# Exploring a nanobody interface with a bacterial monooxygenase

The target is a bacterial monooxygenase, or possibly one domain of it: MILISMIQNPPESAKEMVKRSMQMPRLPEFIKTRGPYVASVVGEGIKTLTVYDFEDSKYGEAMKHIGKSLGAFHEVPGFTYSIGVWFRAKDAYEAFGVI

The starting binder is a nanobody: QVQLVESGGGLVQPGGSLRLSCAASGSTSSIFDMGWYRQAPGEQRESVASMFDNGYAYYADSVKGRFTISRDNAKNTVALQMNSLKPEDTAVYYCHAFVHSRGRLRAYWGQGTQVTVSS

Folding the sequences together gives this model.
Amino acid sequence: MILISMIQNPPESAKEMVKRSMQMPRLPEFIKTRGPYVASVVGEGIKTLTVYDFEDSKYGEAMKHIGKSLGAFHEVPGFTYSIGVWFRAKDAYEAFGVI
Amino acid sequence: QVQLVESGGGLVQPGGSLRLSCAASGSTSSIFDMGWYRQAPGEQRESVASMFDNGYAYYADSVKGRFTISRDNAKNTVALQMNSLKPEDTAVYYCHAFVHSRGRLRAYWGQGTQVTVSS
Repeated sequence: MILISMIQNPPESAKEMVKRSMQMPRLPEFIKTRGPYVASVVGEGIKTLTVYDFEDSKYGEAMKHIGKSLGAFHEVPGFTYSIGVWFRAKDAYEAFGVI
Repeated sequence: QVQLVESGGGLVQPGGSLRLSCAASGSTSSIFDMGWYRQAPGEQRESVASMFDNGYAYYADSVKGRFTISRDNAKNTVALQMNSLKPEDTAVYYCHAFVHSRGRLRAYWGQGTQVTVSS
């Protein structure tokens, strides 16, 4: 299963974001991560994208850890997030009912 | 705050069917997923099925082809149709939701409903 998160913060919060990220416990090894990937977007701030890859059967346990990681940034000024379930192209056709 | 209320549990013979229902109420403005977990005696609570906000449904391997999750977005309800029930499906079934609330993804649980599959 693939989860992709995008977190966003204004440049003014960048030091606090880094401080909190350094204090977070490591994710369990069954959650394979790619990134984080960082972009600075004029007028929007700093965007950070992370890809989480884990076995579907571990969805409940994975969400417990991923949700807690997102919660570490609670109340940081201007912090926002999104998270979504993604699938590989082959699996997309099954999810859309095309195959 | 979100409240989840389950219904539809009970006792059924092997091969039988049950339909679980869960209604979400309260501050339900941004539900990321709604679904079902189960816990058998002496086991860890495990995910059974979930319906995500993009319409994708997840099923545990042990229930694929037998269970069907459906969601009524207008009523914030989710149902689990359980067919071809086995003794191994005996557990307390919990409705669960992740909800976007004030910059956090928060977990909510129902009280649970007993499903017993026995001769």

The target site spans helical residues, including Asp56, Tyr59 and Met63, strand residues, including Met1, Tyr81, Ile83 and Val85, and the loop residues His74, Glu75, Phe79 and Phe87. Numbering is sequential along each chain rather than by an antibody scheme.

Nothing here was measured; all structures and outcomes are computed predictions. Each round mutates the best binder so far, called the parent sequence, and is judged against it.

## 1. Asparagine 54 to phenylalanine

Binder Asn54, in CDR2, hydrogen-bonds to the backbone of target Val85. Should phenylalanine be avoided here?

Result: Yes, predicted binding drops. No reliable pose emerges, possibly because the ring cannot supply that bond.

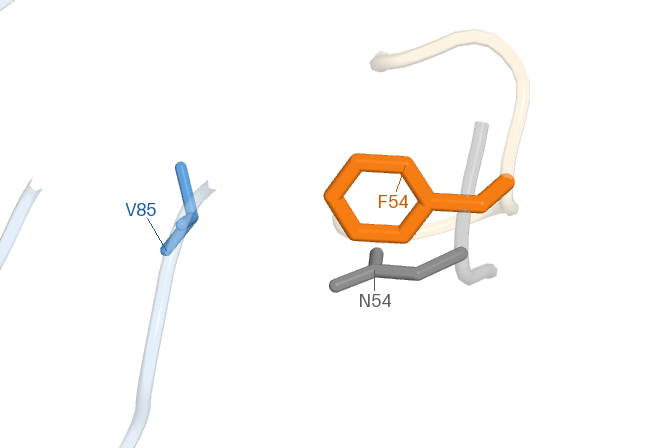
Asparagine 54 to phenylalanine beside Val85, with the old side chain gray, the new one orange and target residues blue. Dashes in these pictures mark polar contacts in a single prediction; the description keeps to bonds found in a majority of the models.

## 2. Phenylalanine 32 to tyrosine

Binder Phe32, in CDR1, rests against target Met63, Ile83 and Gly84. What happens to affinity when tyrosine is introduced?

Result: Predicted affinity falls. The binder's placement becomes uncertain; a hydroxyl may suit this nonpolar patch poorly.

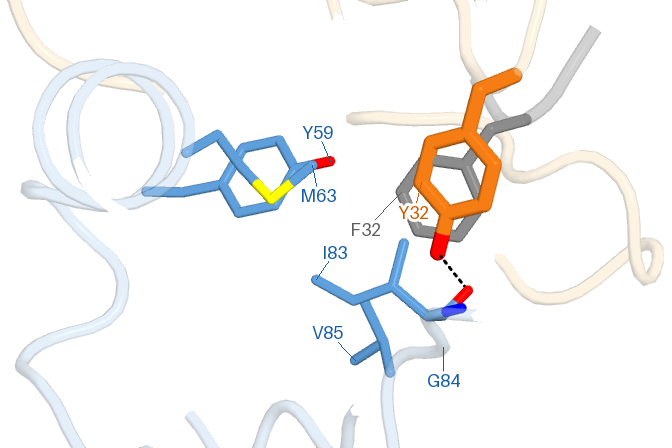
Phenylalanine 32 to tyrosine near target Met63, Ile83 and Gly84.

## 3. Asparagine 54 to threonine

Does threonine, replacing the binder asparagine bonded to target Val85, weaken or strengthen the association?

Result: It is predicted to weaken it, leaving no dependable pose. Though polar, threonine may be too short to reach the backbone.

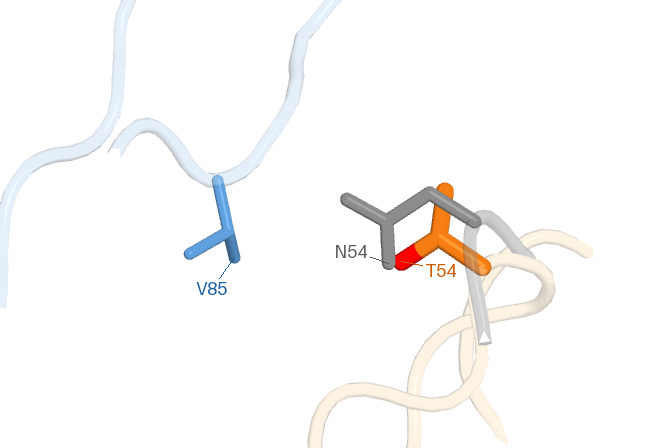
Asparagine 54 to threonine beside target Val85.

## 4. Tyrosine 58 to asparagine

Binder Tyr58, in CDR2, contacts target Met1, Asp56 and Tyr59 and hydrogen-bonds to Asp56's backbone. What's the verdict on asparagine?

Result: Unfavorable, with weaker predicted binding. The pose is unresolved, and a small polar group probably covers this surface poorly.

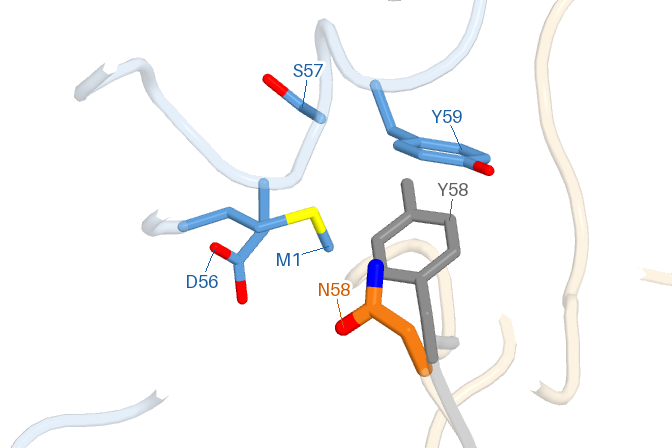
Tyrosine 58 to asparagine, overlaid on the parent's pose, near target Met1, Asp56 and Tyr59.

## 5. Phenylalanine 32 to isoleucine, histidine 100 to methionine

Binder Phe32 meets target Met63, Ile83 and Gly84, while CDR3's His100 touches and hydrogen-bonds to target Tyr81. Is this double mutation an improvement?

Result: No, a predicted step backward, with no trustworthy pose. Losing either ring or the hydrogen bond could be responsible.

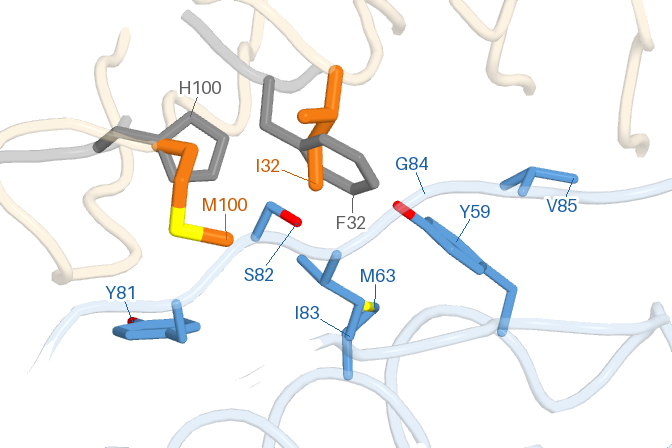
Phenylalanine 32 to isoleucine and histidine 100 to methionine near target Met63, Tyr81 and Ile83.

## 6. Asparagine 54 to lysine

Does putting lysine in place of binder Asn54, the partner of target Val85, weaken the interaction?

Result: Yes, according to the model, which cannot place the binder confidently. A long, charged chain probably cannot mimic the compact amide's bonding geometry.

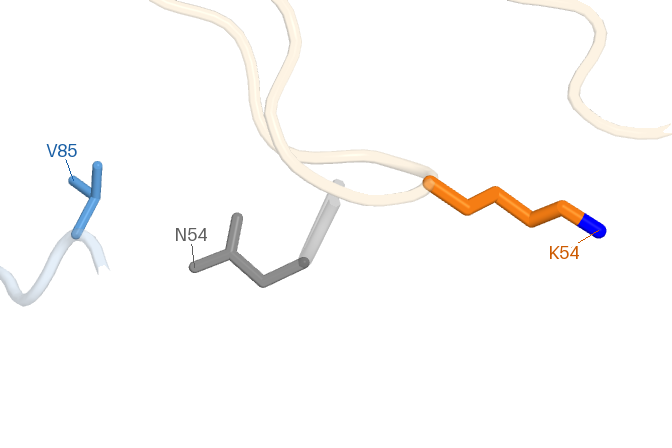
Asparagine 54 to lysine, overlaid on the parent's pose, beside target Val85.

## 7. Tyrosines 56 and 58 to phenylalanine

In CDR2, binder Tyr56 contacts target Val85, Phe87 and Ala95; Tyr58 contacts target Met1, Asp56 and Tyr59, bonding to Asp56's backbone. Should this pair of mutations be avoided?

Result: Not necessarily; the prediction is neutral, and the parent stays. Binder Phe56 trades target Val85 for Phe96, Phe58 loses its hydrogen bond but adds Ser57, and Phe32 reaches Val85. The hydroxyls appear dispensable.

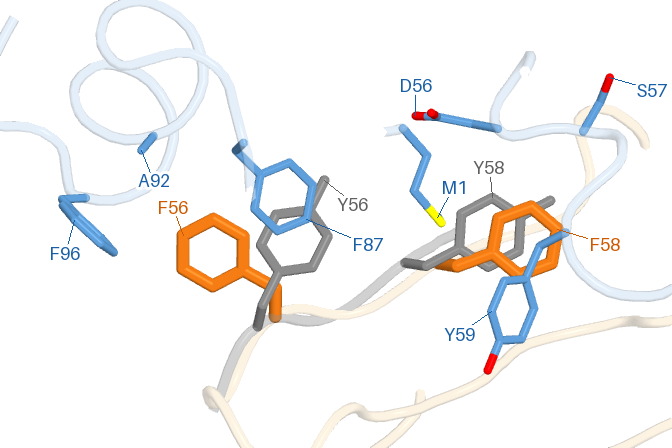
Tyrosines 56 and 58 to phenylalanine near target Asp56, Tyr59, Phe87 and Phe96.

## 8. Glycine 103 to aspartate

Binder Gly103, in CDR3, only grazes target Phe79 and Tyr81. What happens to affinity with aspartate?

Result: Predicted affinity rises, and this becomes the parent sequence. Asp103 contacts target His74 and Phe79 and hydrogen-bonds to His74 and Glu75's backbone. Its carboxylate likely anchors a previously underused position.

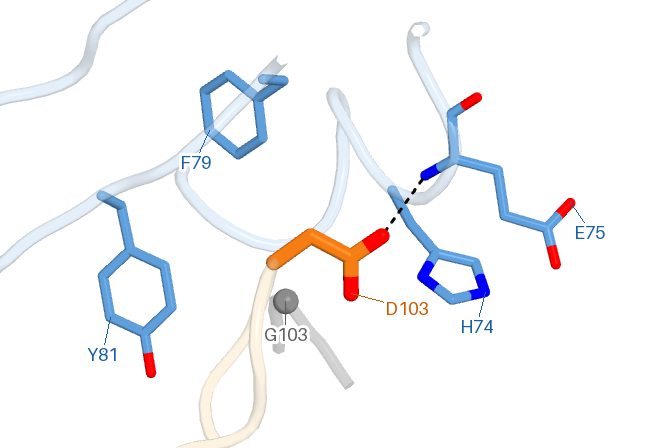
Glycine 103 to aspartate near target His74, Glu75 and Phe79.

## 9. Serine 50 and tyrosine 56 to threonine

In CDR2, binder Ser50 brushes target Tyr59, while Tyr56 now contacts target Val85 and Phe87 and hydrogen-bonds to Asp56. Do two threonines weaken or strengthen the association?

Result: They greatly weaken it in the prediction. Thr50 settles against target Tyr59 and binder Tyr58 gains a bond to Asp56's backbone, but Thr56 retains only Phe87. The missing ring is a plausible, unisolated cause.

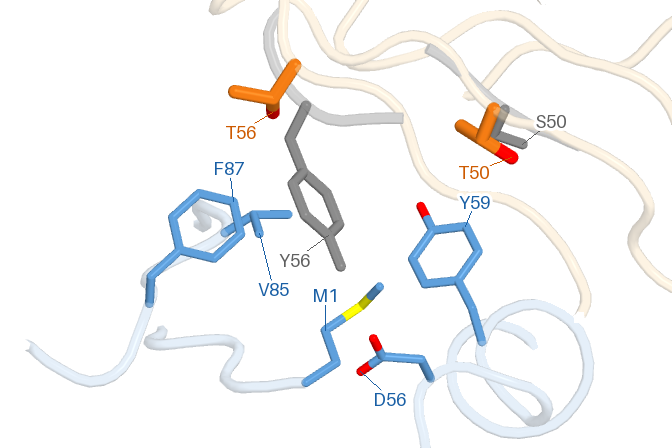
Serine 50 and tyrosine 56 to threonine near target Asp56, Tyr59, Val85 and Phe87.

## 10. Tyrosine 58 to methionine

Binder Tyr58 currently touches target Asp56, Ser57 and Tyr59, bonding to Ser57's backbone. What's the verdict on methionine?

Result: Favorable, with stronger predicted binding, so it is kept. Met58 contacts target Met1, Asp56 and Tyr59 without hydrogen bonding. Alongside the asparagine and phenylalanine variants, this suggests nonpolar bulk matters here and flexibility may help.

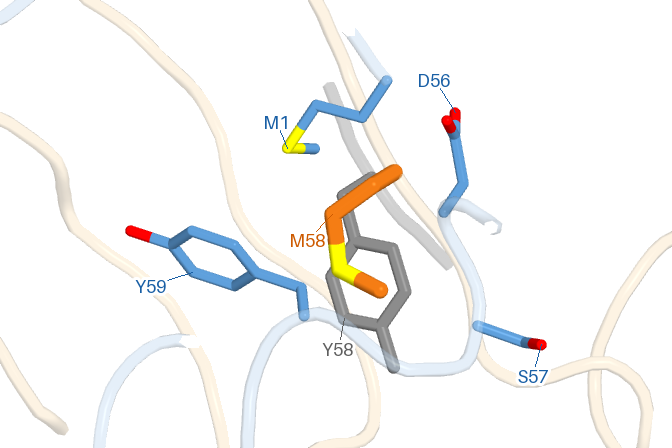
Tyrosine 58 to methionine near target Met1, Asp56 and Tyr59.

## 11. Phenylalanine 98 to tyrosine, arginine 102 to glycine

In CDR3, binder Phe98 leans on target Met63, and Arg102 skims target Phe79, Thr80 and Tyr81. Does this variant improve on the parent?

Result: Yes, a predicted improvement, and both mutations carry forward. Tyr98 still meets Met63, while Gly102 only grazes Tyr81. These contacts do not explain the gain, and neither mutation can be credited alone.

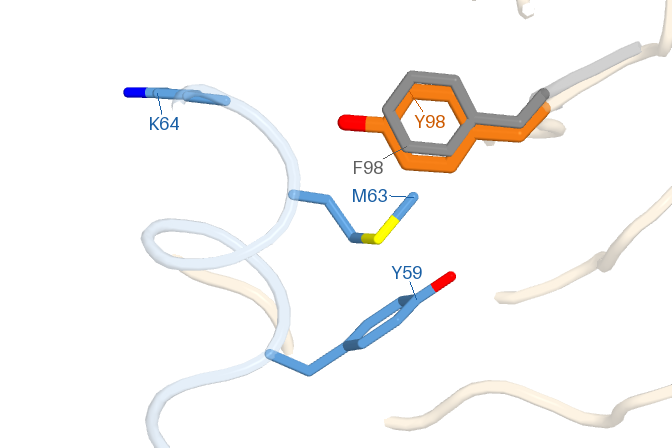
Phenylalanine 98 to tyrosine near target Tyr59, Met63 and Lys64.

## 12. Asparagine 54 to phenylalanine in the current parent

Binder Asn54 still bonds to target Val85's backbone. Does phenylalanine weaken the interaction in this background?

Result: Yes, predicted binding weakens sharply, and no convincing pose appears. The mutations gathered elsewhere apparently cannot compensate for the amide.

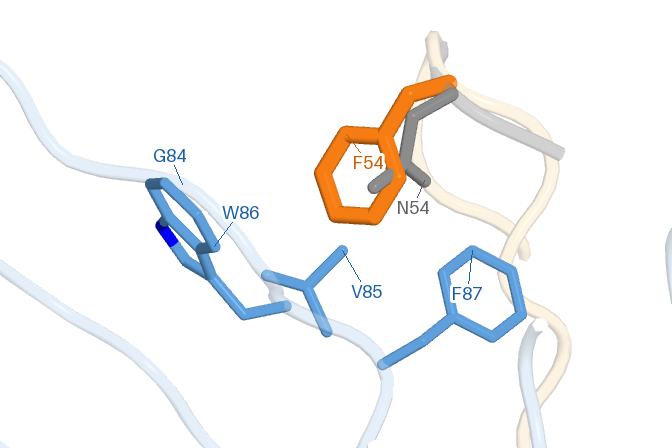
Asparagine 54 to phenylalanine, overlaid on the parent's pose, near target Val85, Trp86 and Phe87.

## 13. Tyrosine 56 to asparagine

Binder Tyr56 contacts target Met1, Asp56, Val85 and Phe87, also hydrogen-bonding to Asp56. Should asparagine be avoided?

Result: Yes, modelled binding drops. Asn56 keeps only Phe87, and binder Leu105 loses its packing against target Tyr81. Spanning this patch seems to take a large ring.

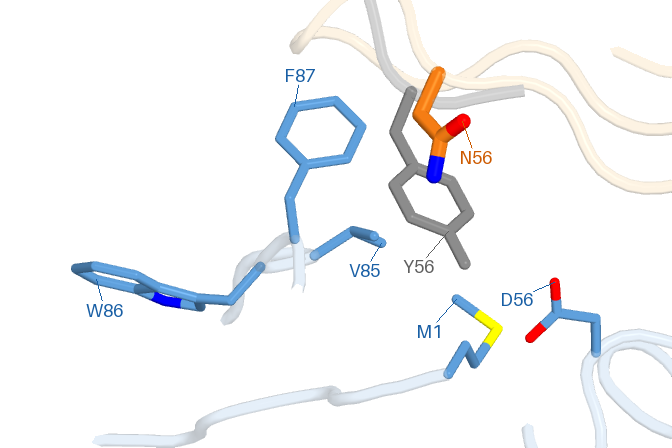
Tyrosine 56 to asparagine near target Met1, Asp56, Val85 and Phe87.

## 14. Glycine 55 to isoleucine

Binder Gly55, in CDR2, lightly touches target Phe87. What happens to affinity with isoleucine?

Result: Predicted affinity falls steeply. Ile55 merely brushes target Phe96. Binder Asn54 and Tyr56 lose their bond and packing with Val85, and framework Tyr37 loses target Gly60. The turn may need a backbone shape that glycine adopts easily.

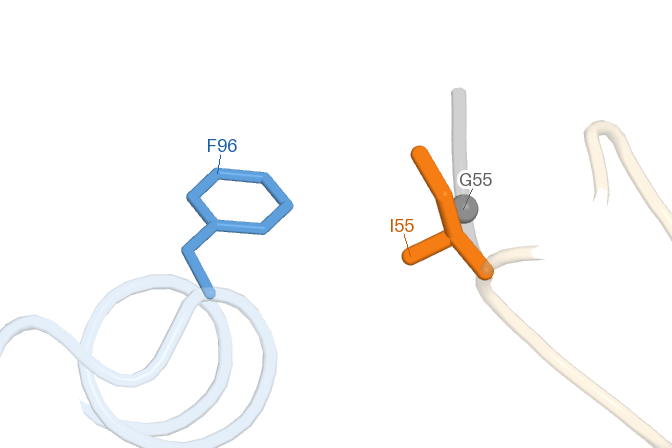
Glycine 55 to isoleucine beside target Phe96.

## 15. Leucine 105 to tyrosine

Binder Leu105, in CDR3, lies against target Tyr81. Does tyrosine weaken or strengthen the association?

Result: It weakens the predicted association considerably. Tyr105 contacts target Tyr81 and Ile83, with backbone-mediated hydrogen bonds to both. However, binder His100 loses Tyr81 and Asp103 loses its His74 bond, so the larger ring probably displaces valuable neighbors.

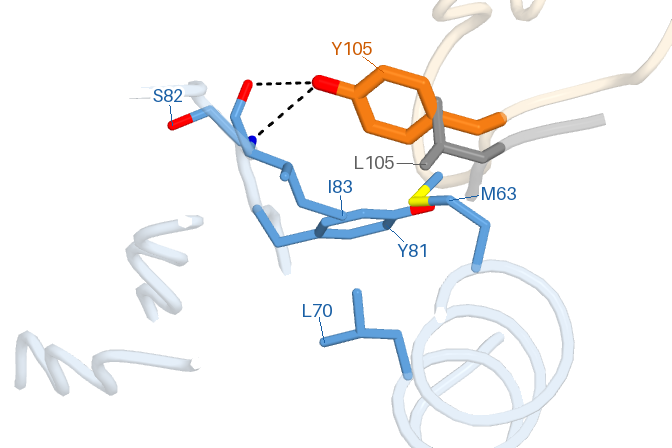
Leucine 105 to tyrosine near target Tyr81 and Ile83.

## 16. Tyrosine 98 to isoleucine

Binder Tyr98 rests on target Met63. What's the verdict on isoleucine?

Result: Unfavorable, with much weaker predicted binding and no credible pose. Methionine often pairs well with aromatic faces, which phenylalanine and tyrosine offer and isoleucine lacks.

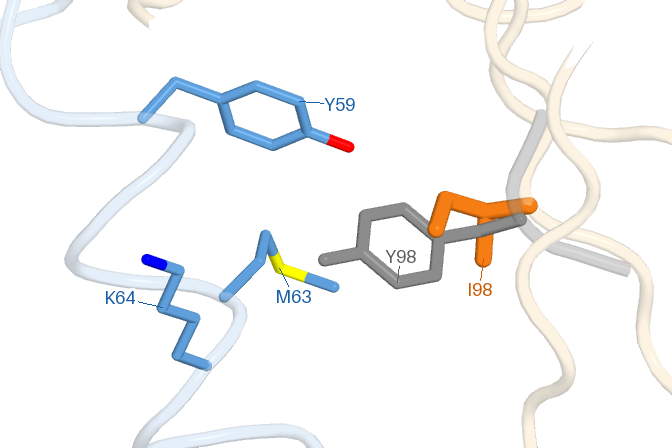
Tyrosine 98 to isoleucine, overlaid on the parent's pose, near target Tyr59, Met63 and Lys64.

## 17. Arginine 104 to leucine

Binder Arg104, in CDR3, contacts target His74 and hydrogen-bonds through its own backbone to target Tyr81. Is leucine an improvement?

Result: No, predicted binding is roughly equal, and the parent stays. Leu104 preserves both interactions, suggesting the charge is unnecessary.

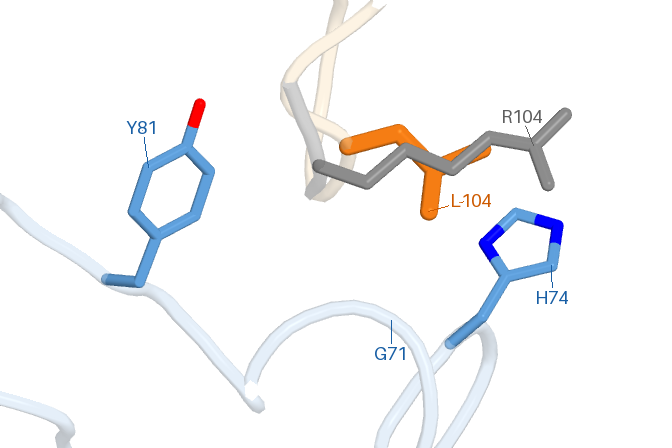
Arginine 104 to leucine near target His74 and Tyr81.

## What does this target want from a binder?

The best design comes from round 11 and carries Met58, Tyr98, Gly102 and Asp103. It is predicted to bind far better than the start, with a confidently modelled interface.

Its sequence is: QVQLVESGGGLVQPGGSLRLSCAASGSTSSIFDMGWYRQAPGEQRESVASMFDNGYAMYADSVKGRFTISRDNAKNTVALQMNSLKPEDTAVYYCHAYVHSGDRLRAYWGQGTQVTVSS

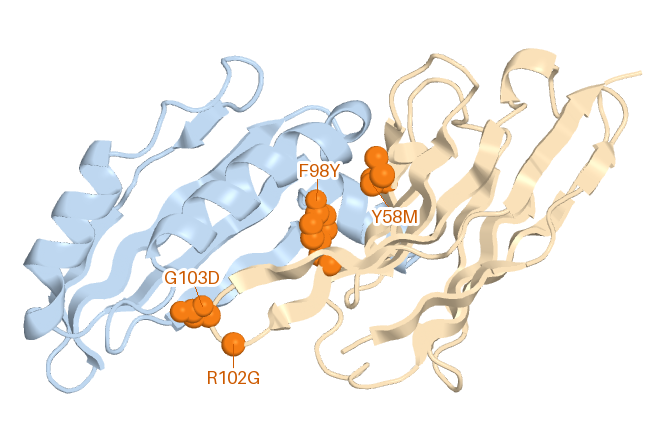
The final complex, with the target pale blue, the binder pale orange and side chains that differ from the start as orange spheres.

In CDR1 and CDR2, the predictions favor phenylalanine at binder position 32 against target Ile83 and Gly84, asparagine at 54 for Val85's backbone, and glycine at 55. They also favor an aromatic ring at 56 beside target Phe87 and methionine at 58 against Met1, Asp56 and Tyr59.

In CDR3, they favor an aromatic at 98 on target Met63 and aspartate at 103 for His74 and Glu75. Binder His100 and Leu105 flank target Tyr81, while 104 accepts arginine or leucine.

The predictions discourage tyrosine at 32, replacing Asn54, small polar residues at 56 or 58, isoleucine at 55 or 98, and a bulky ring at 105 that gains contacts at its neighbors' expense.